# Design review: a nanobody against a Saccharibacteria imine deaminase

The target was a reactive intermediate/imine deaminase from a Candidatus Saccharibacteria bacterium. Its site comprised the exposed face of a helix, the end of a neighboring helix, and nearby loop and strand residues.

Target sequence: MTTQTFGPYSPIRQAGNTYYISGQVGVDPETKQAPADIASQTKQVMRNMQTVLAEAGLQLSDVVKVGIMLRDMADFTIVNETYQTYFEPPRPARSTVAVRELPRVGGENPILVEIEAIAHKSDAGGAQ

Starting nanobody (VHH) sequence: QVQLVESGGGLVQAGGSLRLSCAASGRTSGIANMGWFRQAPGKERESVAAISARLGITHYADSVKGRFTISRDNSKNTVYLQMNSLKPEDTAVYYCAARALDEDNPGKLTDYWGQGTQVTVSS

Numbering is sequential along each chain and follows no antibody scheme. All structures and binding outcomes here came from calculation rather than experiment.

The target's central helix presented Arg47, Gln50, Thr51, Ala54 and Glu55. The binder's CDR2 loop sat at the Glu55 end, CDR1 lay over the middle and reached target Glu30, and CDR3 covered Arg47 and Gln50 while extending to target Tyr86 and Glu88. Each trial was made from, and compared with, the reference: the best design so far, initially the starting nanobody.

## Trial 1: Asn33Asp, Leu55Val and Leu101Phe

Together, Asn33Asp, Leu55Val and Leu101Phe greatly reduced predicted binding and were dropped. Binder Asn33 had hydrogen-bonded to the backbone of target Ala54, Leu55 had nestled among target Met1, Thr3, Pro11, Ile12 and Glu55, and Leu101 had rested on the central helix. The variant could not be placed reliably, and the effects of added charge and reshaped hydrophobic side chains could not be separated.

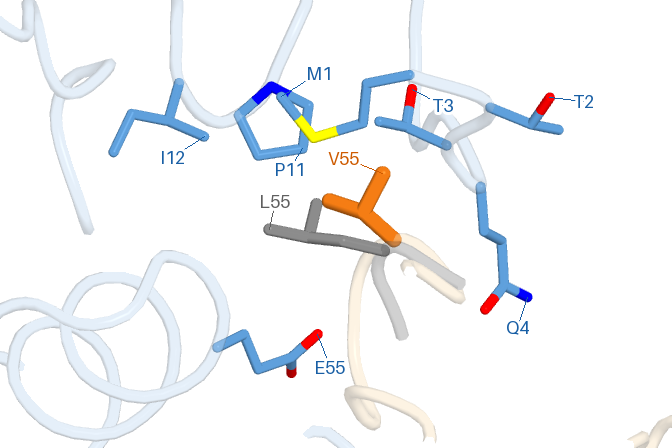
Leu55Val overlaid on the reference pose, with the old side chain gray, the new one orange and target residues, including Pro11, Ile12 and Glu55, blue. Here and below, any dashes link polar atoms that lie close in one sampled model; only those that persist from model to model count as bonds in the text.

## Trial 2: Leu109Phe

Leu109Phe was strongly disfavored by the calculation, so the reference stood. This CDR3 leucine had only grazed target Ala54, yet phenylalanine left no dependable binding mode. A rigid ring may have disturbed the loop, though so slight a contact did not explain the loss.

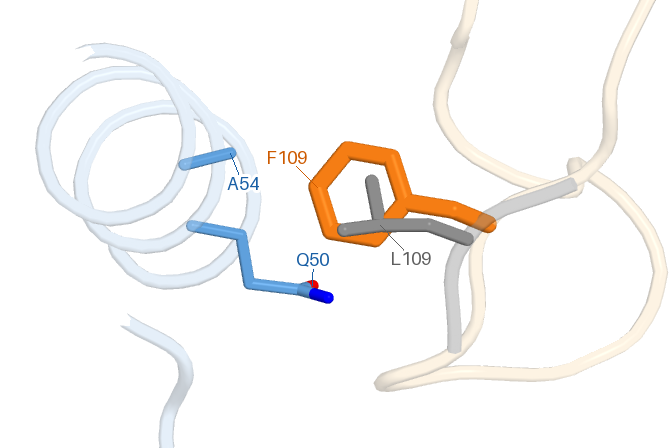
Leu109Phe beside target Gln50 and Ala54.

## Trial 3: Arg54Tyr

Arg54Tyr gave a far poorer predicted binder, leaving the reference as it was. In CDR2, Arg54 had hydrogen-bonded to target Glu55 through its backbone, which tyrosine could in principle also do. The change removed a positive charge near that glutamate, but without a trustworthy model of the complex the cause remained unclear.

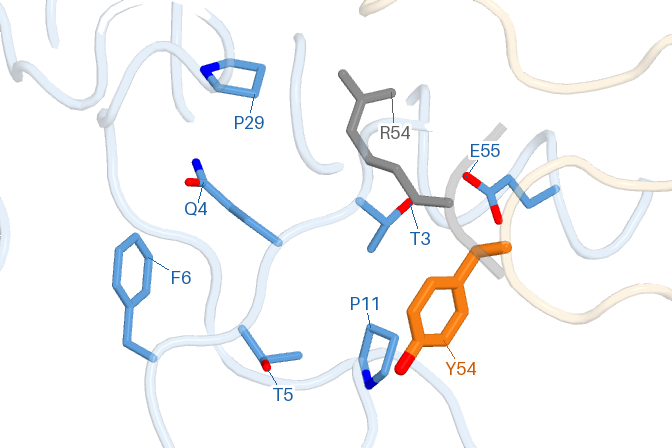
Arg54Tyr with target Gln4, Pro29 and Glu55.

## Trial 4: Thr28Arg, Leu55Phe and Gly107Leu

With Thr28Arg, Leu55Phe and Gly107Leu, the modelled interaction became much weaker, and none was kept. Binder Thr28 had hydrogen-bonded to target Glu30, and the Gly107 backbone to target Gln50. All three replacements added bulk at the interface, so crowding was plausible, although the variant's position was too uncertain to confirm it.

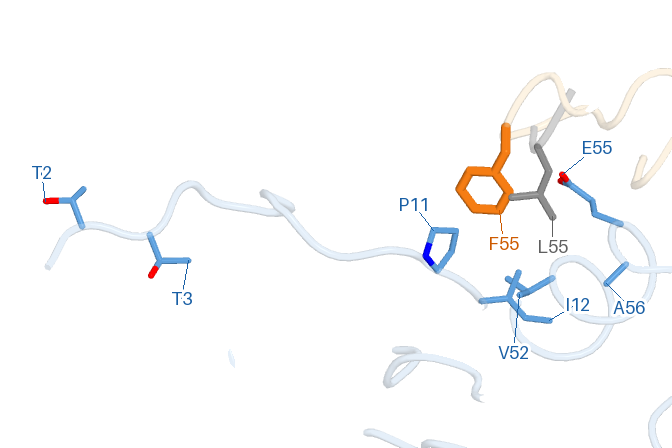
Leu55Phe among target Pro11, Ile12, Val52 and Glu55.

## Trial 5: Ser29Ala, Leu55Ile and Ile57Arg

The combination of Ser29Ala, Leu55Ile and Ile57Arg was predicted to be highly deleterious and was discarded. Binder Ser29 had leaned on target Glu30, and Ile57 on target Met1. No credible complex emerged afterward. Isoleucine branches closer to the backbone than leucine and may have fitted position 55 poorly, but either accompanying change could have been responsible.

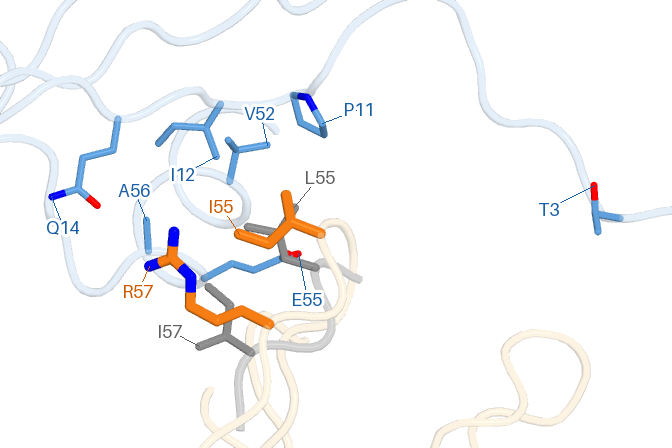
Leu55Ile and Ile57Arg near target Pro11, Ile12, Gln14 and Glu55.

## Trial 6: Asn33Lys

Predicted binding was reduced by Asn33Lys, which was not retained. The CDR1 asparagine's hydrogen bond to the backbone of target Ala54 gave way to a glancing contact. The long, charged lysine apparently offered nothing in return for that bond.

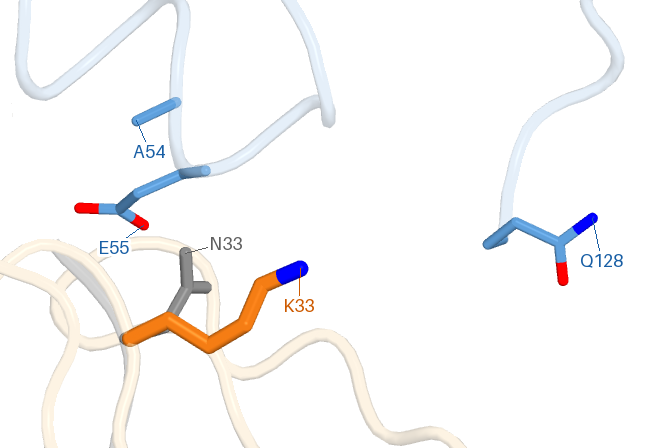
Asn33Lys beside target Ala54 and Glu55.

## Trial 7: Ser29Asp, Gly30Phe and Gly56Pro

Ser29Asp, Gly30Phe and Gly56Pro made a poorer predicted binder, and the reference stayed. These positions had touched target Glu30 and, faintly, Thr51 and Thr2; after the binder shifted, none held a steady contact. Binder Ser52 traded packing against target Glu55 for a hydrogen bond to its backbone, while Leu55 lost both its contact with target Pro11 and its backbone bond to Glu55. Replacing flexible glycines may have reshaped the loops.

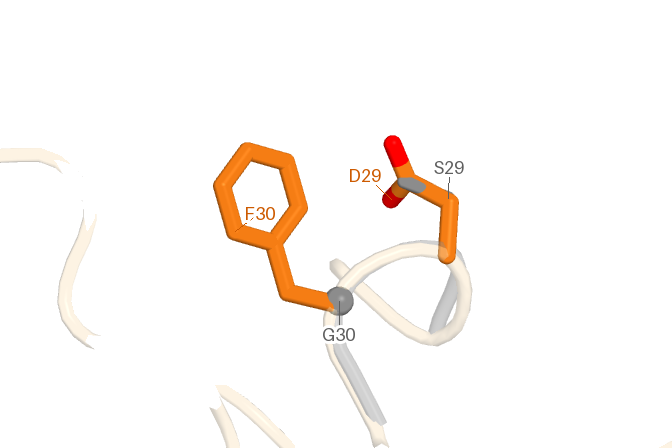
Ser29Asp and Gly30Phe, with the earlier binder overlaid on the new pose and no target residue close enough to draw.

## Trial 8: Thr28Asn, Ser52His and Leu55Phe

The calculation heavily disfavored Thr28Asn, Ser52His and Leu55Phe together, and they were set aside. Binder Thr28 had bonded to target Glu30, while Ser52 and Leu55 both lay against target Glu55. Two rings may have overfilled the space around Glu55, though no reliable arrangement was found.

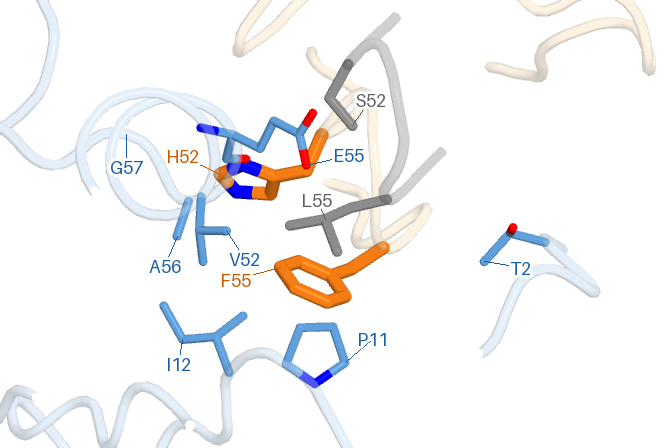
Leu55Phe and Ser52His with target Pro11, Val52, Glu55 and Ala56.

## Trial 9: Ser29Asp

Ser29Asp alone left predicted binding essentially unchanged and was not adopted. The aspartate kept the contact with target Glu30 and added a salt bridge to target Arg47, while binder Leu109 settled against target Ala54. Repulsion from Glu30, or the cost of shedding water, may have cancelled those gains. The result suggested that the loss in trial 7 involved the glycine changes.

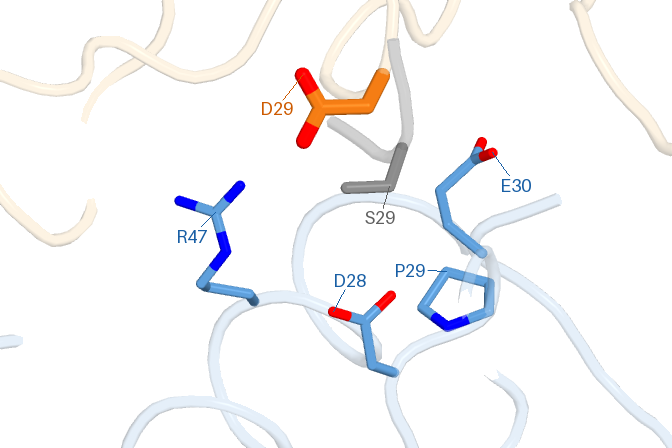
Ser29Asp near target Glu30 and Arg47.

## Trial 10: Leu101Ile, Lys108Arg and Leu109Ile

Leu101Ile, Lys108Arg and Leu109Ile sharply weakened the modelled interaction and were not carried forward. In CDR3, Leu101 had lain across target Arg47, Gln50 and Thr51, Lys108 had paired with target Glu88, and Leu109 had brushed target Ala54. Charge and hydrophobicity were conserved, yet the variant had no convincing placement, suggesting that side-chain shape mattered in this loop.

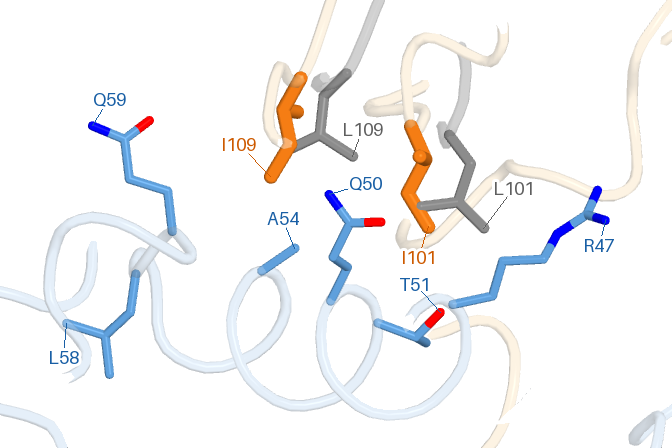
Leu101Ile and Leu109Ile along target Arg47, Gln50, Thr51 and Ala54.

## Trial 11: Ser52Gly

Ser52Gly greatly improved predicted binding, and the variant became the reference. The CDR2 serine had pressed against target Glu55, whereas glycine hardly met it. In exchange, the backbones of binder Ala53 and Gly56 gained hydrogen bonds to Glu55, and binder Arg54 gained contact with target Thr51. Removing the side chain probably let the loop close around the glutamate, whose carboxylate is a good acceptor for backbone NH groups.

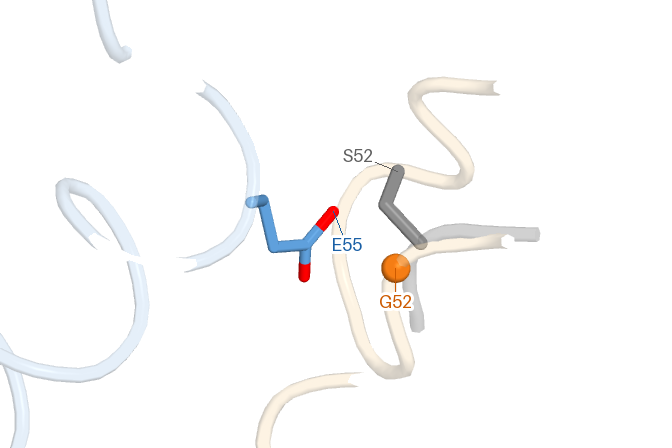
Ser52Gly beside target Glu55.

## Trial 12: Ser29Gly, Ile57Pro and Leu101Gly

Ser29Gly, Ile57Pro and Leu101Gly produced a much poorer predicted binder than the Gly52 reference, which was retained. There, binder Ser29 had contacted target Glu30, Ile57 target Glu55, and Leu101 target Arg47 and Gln50. The variant lacked a well-defined binding mode. The glycines may have sacrificed packing, and proline, which has no backbone NH, may have distorted CDR2.

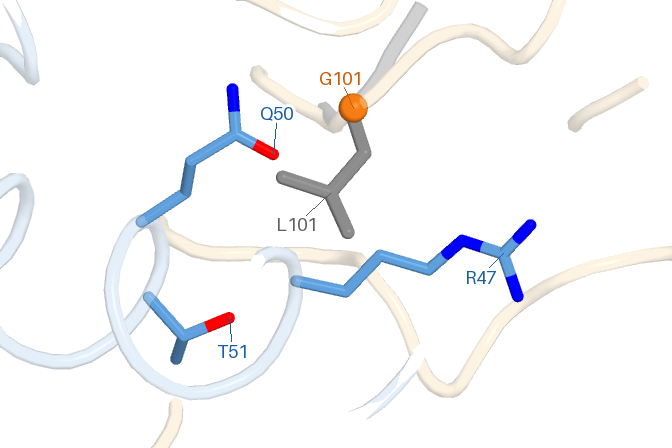
Leu101Gly with target Arg47, Gln50 and Thr51.

## Trial 13: Asn33Asp, Leu101Ile and Leu109Tyr

As a set, Asn33Asp, Leu101Ile and Leu109Tyr were predicted to be strongly deleterious and were dropped. Binder Ile101 still met target Arg47 and Gln50, and Tyr109 turned faint contacts into a hydrogen bond to the Gln50 backbone and packing against target Ala54. However, binder Asp33 lost the bond to the Ala54 backbone, and Ala32 parted from target Thr51. Charged aspartate cannot donate a hydrogen bond to a carbonyl as asparagine does, which may have contributed.

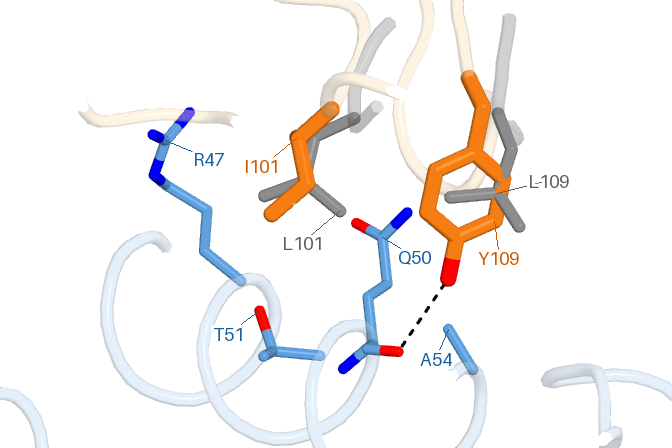
Leu101Ile and Leu109Tyr beside target Arg47, Gln50 and Ala54.

## Trial 14: Ser29Arg, Gly52Tyr and Gly107Ser

After Ser29Arg, Gly52Tyr and Gly107Ser, predicted binding fell steeply, and the reference held. No dependable complex was obtained. Tyrosine plausibly blocked the room that Gly52 had left for target Glu55. The other changes could also have hurt, since binder Ser29 had adjoined target Glu30 and the Gly107 backbone had bonded to target Gln50.

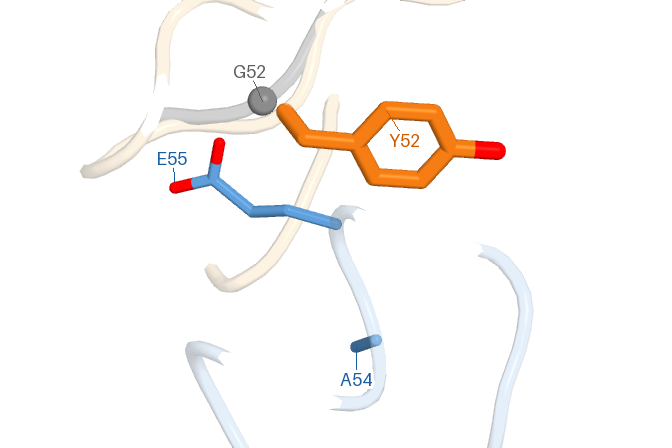
Gly52Tyr overlaid on the reference pose near target Ala54 and Glu55.

## Trial 15: Ala32Val, Asn33Met and Arg54Tyr

Ala32Val, Asn33Met and Arg54Tyr strengthened the modelled interaction, and all were kept. Binder Val32 reached target Ala54 as well as Thr51, and Met33 exchanged asparagine's hydrogen bond for packing against target Ala54 and Glu55. Binder Tyr54 kept the backbone bond to Glu55 and the Thr51 contact, but met target Pro29 instead of Gln4. Broader nonpolar contact probably helped, though no change was isolated. Arg54Tyr had been strongly disfavored alone, so its effect likely depended on Gly52 or the new CDR1 residues.

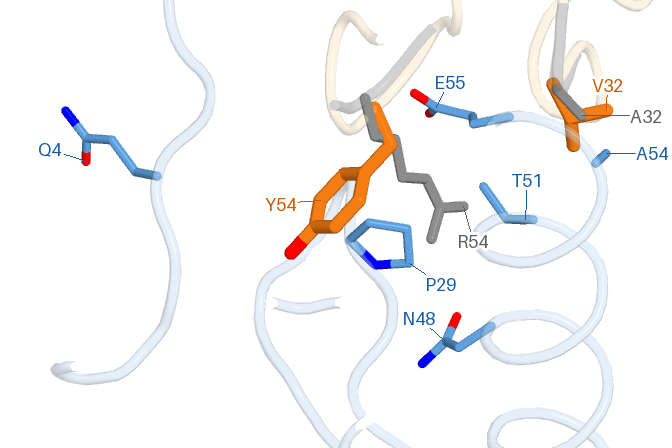
Arg54Tyr and Ala32Val with target Pro29, Thr51, Ala54 and Glu55.

## The resulting design and what the target wanted

The best design carried Ala32Val, Asn33Met, Ser52Gly and Arg54Tyr, and was a far better predicted binder than the start, with a confidently modelled interface.

Final sequence: QVQLVESGGGLVQAGGSLRLSCAASGRTSGIVMMGWFRQAPGKERESVAAIGAYLGITHYADSVKGRFTISRDNSKNTVYLQMNSLKPEDTAVYYCAARALDEDNPGKLTDYWGQGTQVTVSS

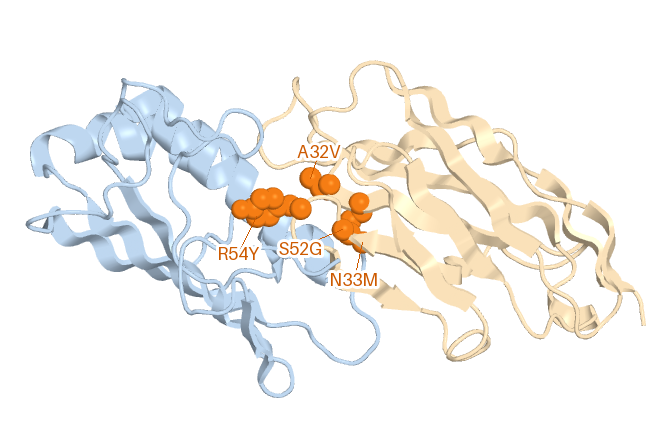
The whole final complex, with the target pale blue, the binder pale orange and side chains differing from the start as orange spheres.

Above all, the predictions favored room for target Glu55. With glycine at binder position 52, the backbone from Ala53 through Ile57 hydrogen-bonded to that glutamate, and binder His59 bonded to its backbone. Around this anchor they favored nonpolar and aromatic side chains: Val32 and Met33 on the central helix, Tyr54 against target Pro29 and Thr51, and Leu55 against target Pro11 and Val52.

The favored CDR3 was the original one. Leu101 and Pro106 supplied packing, Glu103 and Lys108 formed salt bridges with target Arg47 and Glu88 respectively, and the Gly107 and Lys108 backbones held target Gln50.

The calculations disfavored lysine at binder position 33 and phenylalanine at 109. They also disfavored every variant with a ring at 52, aspartate at 33, or a replacement for Leu55, Leu101 or Gly107, although these were tried only alongside other changes. An extra salt bridge from position 29 brought no predicted benefit, whereas making space around target Glu55 brought the largest.